A nanobody against a Bacillales metallophosphoesterase

A tyrosine on a strand of the target, a metallophosphoesterase from Bacillales, offers a binder both an aromatic ring to lean on and a backbone to pair with. Neighbouring strands, loops and a helical patch complete the site. The structures and outcomes described here are computed predictions, and none has been checked by experiment.

The target sequence is MSTAEIAAANIISQSPGYLVSDMDGEKVMLSIETGKYYNLGQIGGRIWELIAAPISLTDLVAQLVEEYDIGPEACEQQVHPFLNKLAAESLIQVRNGHELE

The starting nanobody is QVQLQQSGGGLVQAGGSLRLSCAASGRTSSIAIVGWFRQAPGKEREFVGGIFWSDGAATYADSVRGRFTISRDDAKATVYLQMNSLKPEDTAVYYCATVPLRSGIVLGDDFSIWGQGTQVTVSS

Modelled complex:
């Protein structure tokens, strides 16, 4: 069940504990803790790169819109479920950006 | 389509070293990752470390970091686990495993192809 749990101002970053490699343009990952395998695909791999430094959901979507020539609404509709799946797998950290304002 | 044949186990004294081999055959061009796992009697299988086939980057569980090294020999399609400074708690059956390379999103899958297992026994 995907809800819009990640808010626009939330800050997204990579979780530690994964070894990552590029394979034919896709990000392939291995969890150090569990030994489980992940493939983020090409666009998911780009999202992984963009969150190497903490970034708001708003800024992440804006960057993807620019890079992929996709409408903002379509981008958000694709990015939200993907990020929710990553959060459910503990691949990303989601922090409330309002705490520092 | 990929088969993994293991070798190199045995009995060793604490503080000693042992090298395990994992030879791949079949369609080895589809190998993405080779992982090493171990299972002691009465315990769940645990991850030891893994290596990406394409660039040779390797990672290790905290319990073995600094003592174990994973390498590969491209010509032989073989992955090695070099185990140094062995402790009695390293006693286990060791397995190598792999997944075939697949396009598309995969979020947290288990390895699907496994070697037969190799006993390592570390005596005090």
């Amino acid at each position: 069940m995907s809800t819009a749990e990640i808010a626009a101002a939330n800050i997204i970053s990579q979780s530690p504990g994964y070894l990552v490699s590029d394979m034919d343009g896709e990000k392939v990952m291995l969890s150090i803790e569990t030994g489980k395998y992940y493939n983020l695909g090409q666009i998911g791999g780009r999202i992984w790169e963009l969150i190497a430094a903490p970034i708001s959901l708003t800024d992440l979507v804006a960057q993807l819109v620019e890079e992929y020539d996709i409408g903002p609404e379509a981008c958000e509709q694709q990015v939200h479920p993907f990020l929710n799946k990553l959060a459910a797998e503990s691949l990303i950290q989601v922090r409330n950006g309002h705490e520092l304002e | 389509q990929v088969q993994l044949q293991q070798s190199g186990g045995g009995l060793v004294q604490a503080g000693g070293s042992l090298r395990l081999s994992c030879a791949a055959s079949g369609r080895t061009s589809s190998i993405a990752i080779v992982g090493w796992f171990r299972q002691a009697p009465g315990k769940e299988r645990e991850f030891v470390g893994g290596i990406f086939w394409s660039d040779g980057a390797a990672t290790y569980a905290d319990s073995v970091r600094g003592r174990f090294t994973i390498s590969r020999d491209d010509a032989k399609a073989t992955v090695y686990l070099q185990m140094n400074s062995l402790k009695p708690e390293d006693t286990a059956v060791y397995y190598c495993a792999t997944v075939p390379l697949r396009s598309g999103i995969v979020l947290g899958d288990d390895f699907s192809i496994w070697g037969q297992g190799t006993q390592v026994t570390v005596s005090s």

Numbering runs sequentially along each chain and follows no antibody convention. The tyrosine is target Y37. The binder's CDR3 loop pairs with the backbone of target Y37 and N39, CDR2 covers target L19 to S21, and CDR1 and the framework add nonpolar contacts. Each trial modifies the best design so far, called the working design.

Trial 1 makes the replacement V106T in CDR3, where valine lies against target Y37 and N39 and pairs with the N39 backbone. Judged against the starting design, the predicted hold is neither firmer nor looser. Threonine keeps the backbone bond and the Y37 contact, which may be what counts here.

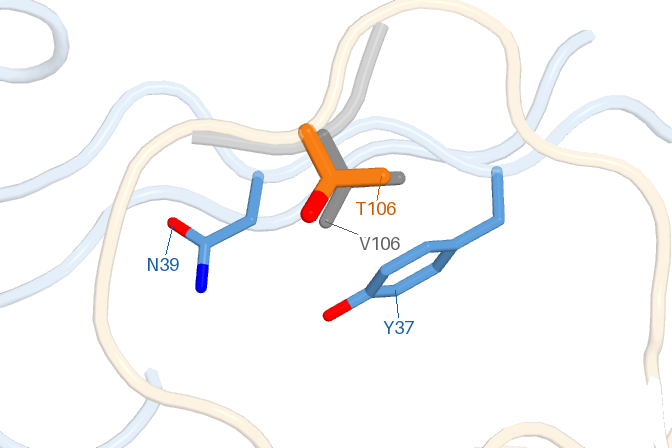
V106T beside target Y37 and N39, with the old side chain gray, the new one orange and target residues blue. Each close-up shows one of several predicted models, with close polar atoms joined by dashes; only those that persist from model to model count as bonds in the text.

Trial 2 makes D109E in CDR3, at an aspartate whose backbone bonds to that of target Y37. The modelled interface binds essentially no differently. Glutamate preserves the bond and adds packing on Y37, to no evident benefit.

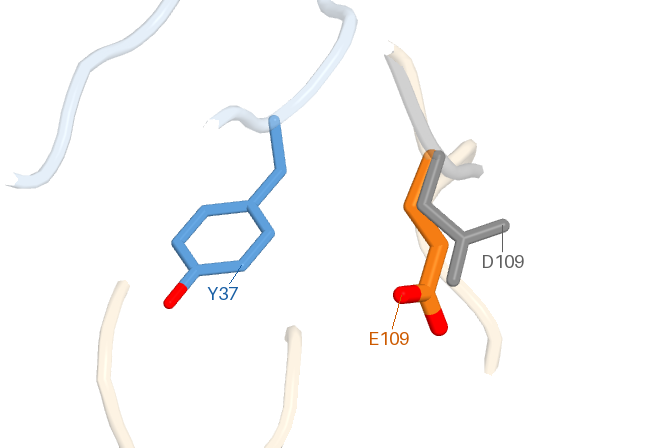
D109E beside target Y37.

Trial 3, I105V, shortens a CDR3 side chain resting on F82 in the target's helical patch. Predicted affinity turns out about unchanged. Valine only grazes F82, suggesting that close contact there is dispensable. The starting sequence remains the working design.

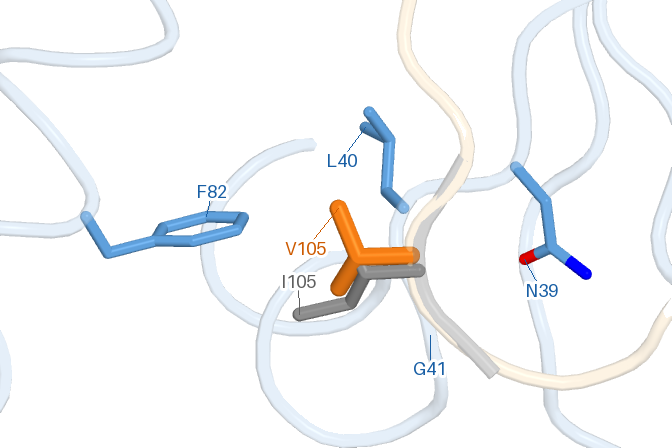
I105V with target N39, L40, G41 and F82.

Trial 4 combines S54R+I105V. In CDR2, S54 scarcely reaches target S21, D22 and M23, while binder I105 rests on target F82. The predicted hold is firmer, and both replacements enter the working design. R54 forms a salt bridge with target D24, and V105 this time packs against F82. Since I105V alone made little difference, the gain probably comes from position 54 now engaging a stretch of target that serine hardly met.

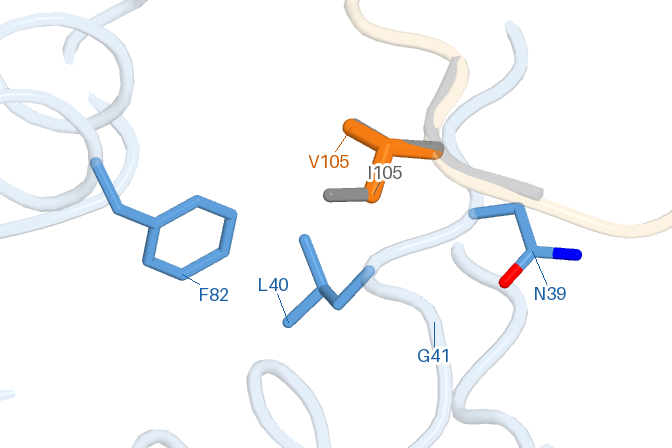
I105V, one replacement of the pair, with target N39, L40, G41 and F82.

Trial 5 repeats D109E in this new setting, where the aspartate both pairs with and packs against target Y37. The interface is computed to bind no differently. Glutamate loses the packing but keeps the backbone bond, apparently the more important contact.

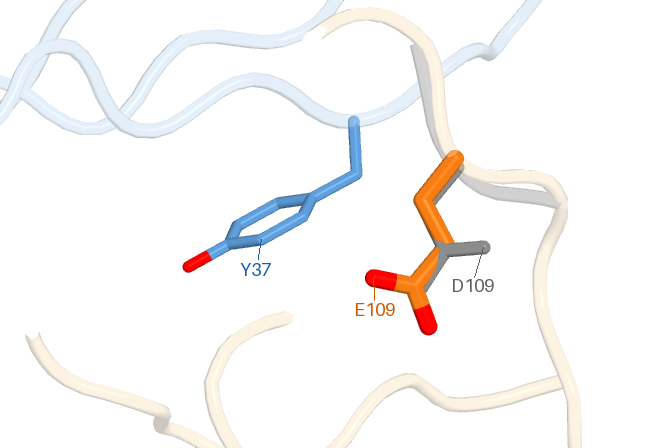
D109E next to target Y37.

Trial 6 makes L101Y in CDR3, where leucine touches target M23. Predicted affinity turns out higher, and Y101 is carried forward. The tyrosine lies against target M23 and V28 and hydrogen-bonds to target E26 and the M23 backbone. Binder S103 also gains a bond to E26. A broad ring plausibly covers this nonpolar patch better than leucine, though this trial alone cannot separate packing from hydrogen bonding.

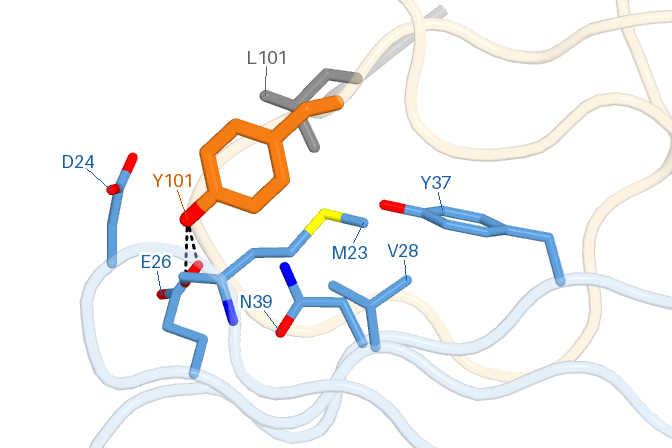
L101Y among target M23, D24, E26, V28, Y37 and N39.

Trial 7 is D55E+V105I. In CDR2, D55 hydrogen-bonds to target S21, and binder V105 meets target F82. Against the working design, the expected hold is neither firmer nor looser. Both contacts survive, so each position seems to have room for an extra carbon.

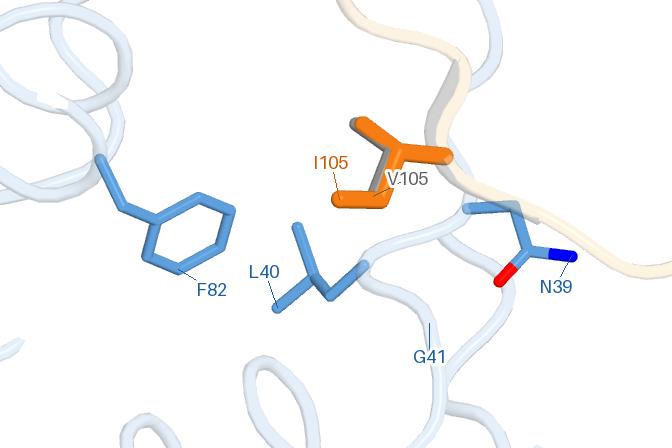
V105I with target N39, L40, G41 and F82.

Trial 8, F52Y, adds a hydroxyl to a CDR2 ring nestled among target L19, V20, S21, M23, V28 and M29. The modelled interface binds worse. Tyrosine keeps most of the packing, loses M29, and hydrogen-bonds to the backbone of target L19, V28 and L30. Those bonds may not repay the cost of stripping water from a hydroxyl and fitting it into a snug pocket.

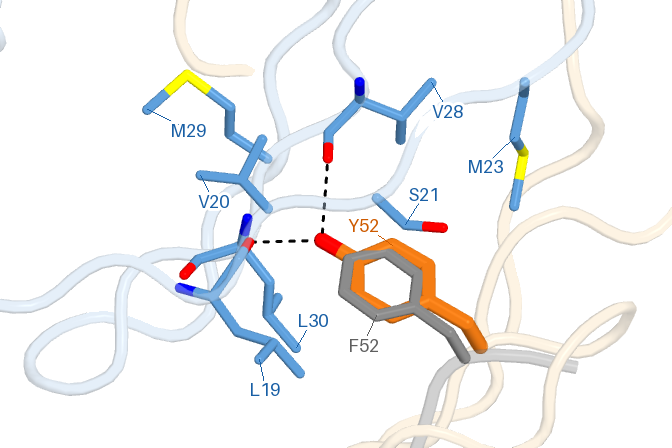
F52Y among target L19, V20, S21, M23, V28, M29 and L30.

Trial 9 makes V105I alone, at the valine touching target F82. Computed affinity is about unchanged. Isoleucine touches the same ring, and either branched side chain appears adequate. The working design keeps valine.

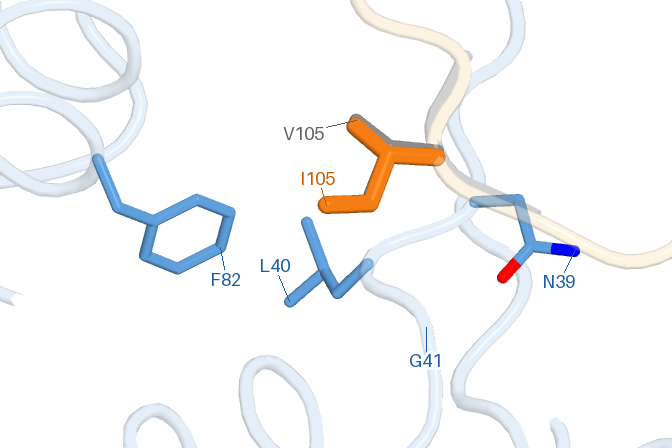
V105I near target N39, L40, G41 and F82.

Trial 10 makes A57S in CDR2, where alanine sits against target L19. The predicted hold is much the same as the working design's. Serine only brushes L19, which suggests that this small contact contributes little.

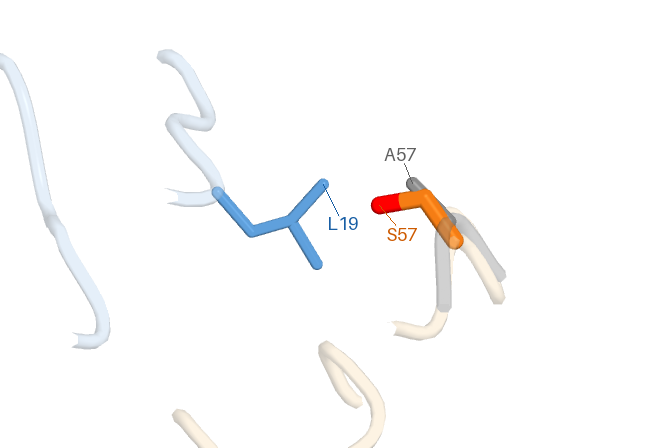
A57S beside target L19.

Trial 11, V99M+D109Y, alters two CDR3 neighbours of target Y37: V99 packs against it and D109 bonds to its backbone. The interface is predicted to bind no differently. Methionine and tyrosine take over the same roles. A main-chain bond needs no particular side chain, which probably explains the tolerance at position 109.

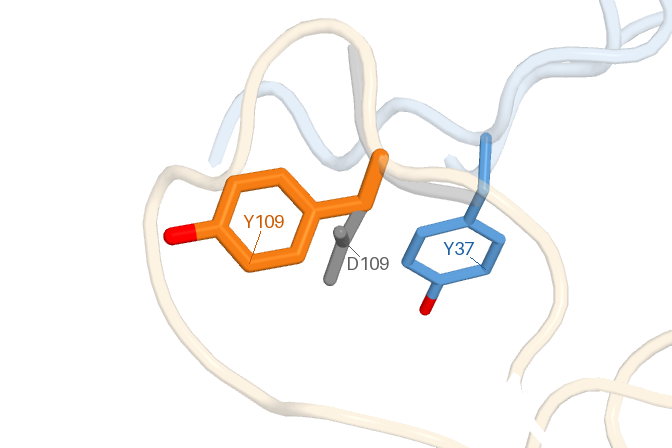
D109Y beside target Y37.

Trial 12 makes F111I in CDR3, where phenylalanine leans on target L30. Predicted affinity turns out lower. Isoleucine loses L30 and just skims target G35, and the salt bridge from binder D110 to target K36 disappears. The ring likely supplies both the reach to L30 and support for the adjacent part of the loop.

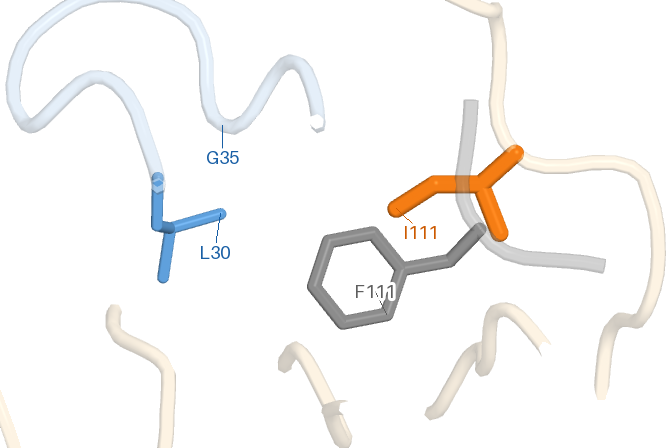
F111I with target L30 and G35.

Trial 13 makes L107R in CDR3. The leucine lodges between target Y38 and the helical residues K85, L86 and E89. Judged against the working design, the modelled hold is far looser. Arginine gives up this packing and makes only glancing contact with target Y37 and Y38. Binder G104 also loses its bond to target N39, and binder V105 leaves target F82. Despite the nearby glutamate, the recess seems to want a nonpolar occupant, as lysine and glutamate can line a pocket with their hydrocarbon stems.

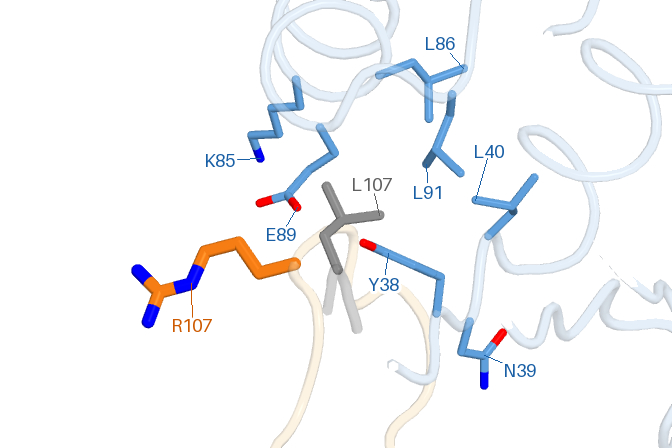
L107R among target Y38, N39, L40, K85, L86, E89 and L91.

Trial 14 is I33Y+S103A. In CDR1, I33 contacts target L30 and Y37, while S103 in CDR3 hydrogen-bonds to target E26. The computed interface binds far worse. Y33 keeps its predecessor's contacts and bonds to the backbone of target G35, but A103 loses the E26 bond, and binder F47 and F52 shed some packing. Crowding by the larger ring, the missing serine hydroxyl, or both could be responsible.

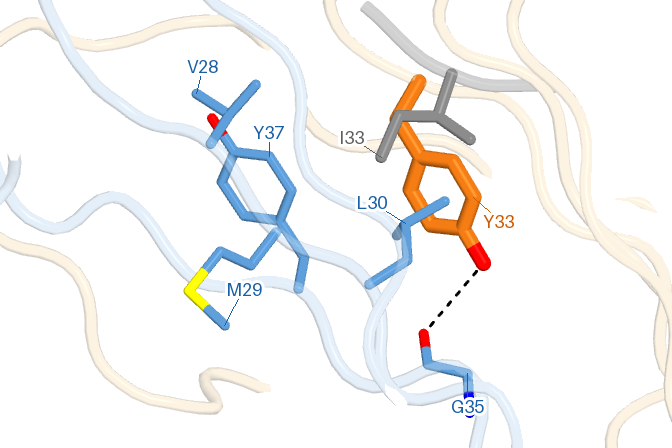
I33Y among target V28, M29, L30, G35 and Y37.

Trial 15, G50S+G104T, replaces two glycines. G50 in CDR2 lies just within reach of target L30, and the backbone of G104 in CDR3 bonds to target E26 and N39. Predicted affinity turns out far lower. S50 gains no real contact, T104 loses the E26 bond, and binder F47 and T59 both part from target I32. Glycine permits tight spaces and unusual backbone angles, and either position might depend on that.

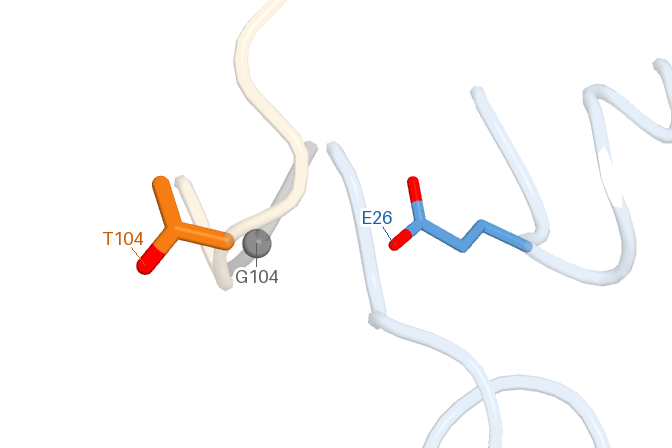
G104T beside target E26.

Trial 16 is D55L+R102M. Binder D55 hydrogen-bonds to target S21, and R102 in CDR3 bonds through its backbone to target N39. The expected hold is far looser than the working design's. M102 retains the backbone bond, whereas L55 has no polar group to offer S21. That loss is a plausible cause, but two charges also vanish together, and neither replacement can be blamed alone.

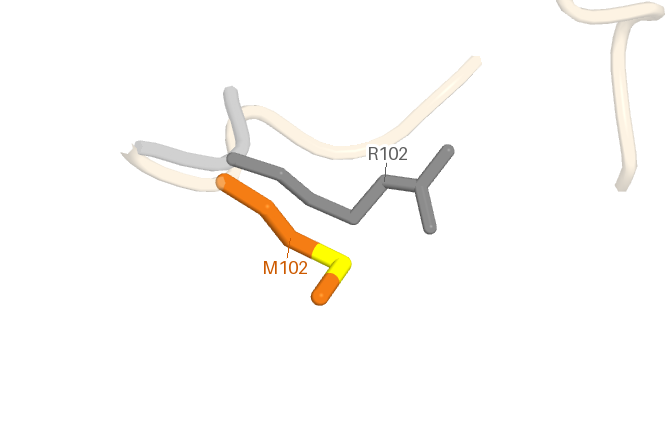
R102M, with no target residue near enough to be drawn.

Trial 17 combines A57L+D109E, at the alanine touching target L19 and the aspartate paired with target Y37. The modelled interface binds about as before. Leucine makes only faint contact with target L19 and V20, while glutamate keeps the backbone bond and packs against Y37. Both positions again appear permissive.

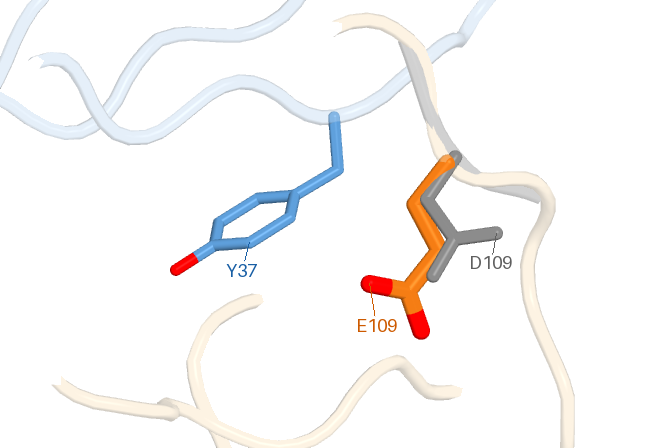
D109E alongside target Y37.

Trial 18, R54N, replaces the arginine that forms a salt bridge with target D24. Predicted affinity turns out roughly unchanged. Asparagine instead hydrogen-bonds to target S21 and the D22 backbone and rests against M23. These contacts seem to compensate, so the salt bridge is only one way to engage this stretch. The working design keeps arginine.

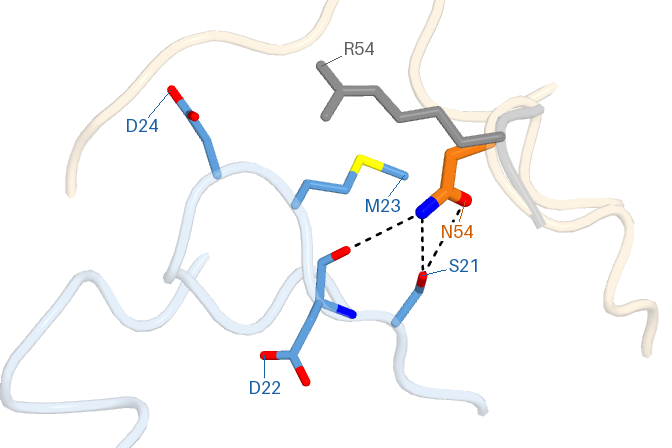
R54N with target S21, D22, M23 and D24.

Trial 19, Y101F, removes the hydroxyl from the tyrosine that covers target M23 and V28 and bonds to E26 and the M23 backbone. The predicted hold is neither firmer nor looser. Phenylalanine lacks those hydrogen bonds yet packs against target M23, D24 and V28, pointing to the ring as the source of the advantage over leucine. Tyrosine stays.

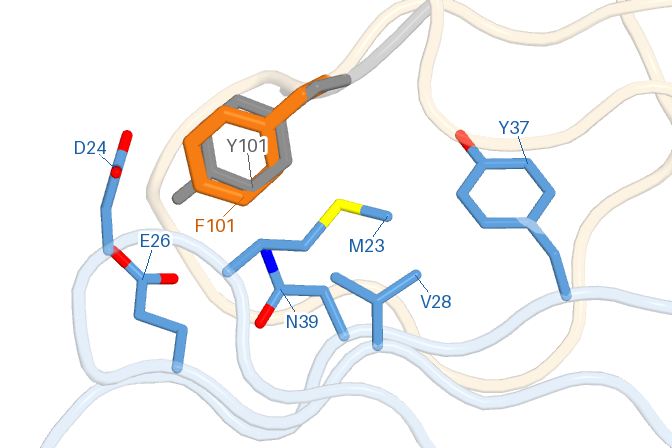
Y101F among target M23, D24, E26, V28, Y37 and N39.

The best design overall is S54R+L101Y+I105V. It is predicted to bind far better than the start, although confidence in its modelled interface is only moderate.

Its sequence is QVQLQQSGGGLVQAGGSLRLSCAASGRTSSIAIVGWFRQAPGKEREFVGGIFWRDGAATYADSVRGRFTISRDDAKATVYLQMNSLKPEDTAVYYCATVPYRSGVVLGDDFSIWGQGTQVTVSS

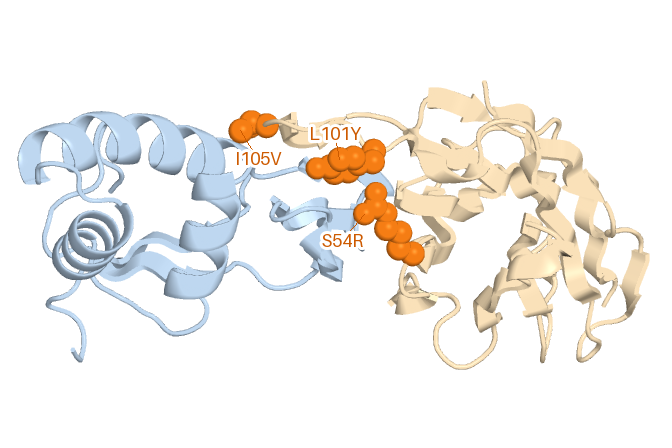
The whole final complex, with the target pale blue, the binder pale orange and the side chains of S54R+L101Y+I105V as orange spheres.

Against this target, the predictions favor a binder whose CDR3 backbone, at positions 106, 108 and 109, pairs with the strand bearing target Y37 and N39, with nonpolar anchors around it. These are F52 in the pocket by target L19 and V28, L107 between target Y38 and the helix, and F111 on target L30. They also favor an aromatic ring at binder position 101, over target M23 and V28, and a polar side chain at 54, arginine or asparagine, that engages the target between S21 and D24. Binder positions 57, 99, 105, 106 and 109 accept the alternatives tried.

The predictions disfavor a hydroxyl on the ring at binder position 52, arginine at 107 and isoleucine at 111. On the less certain evidence of paired replacements, they also support keeping the binder's I33, R102 and S103, its glycines at 50 and 104, and an acidic side chain at 55 to bond with target S21.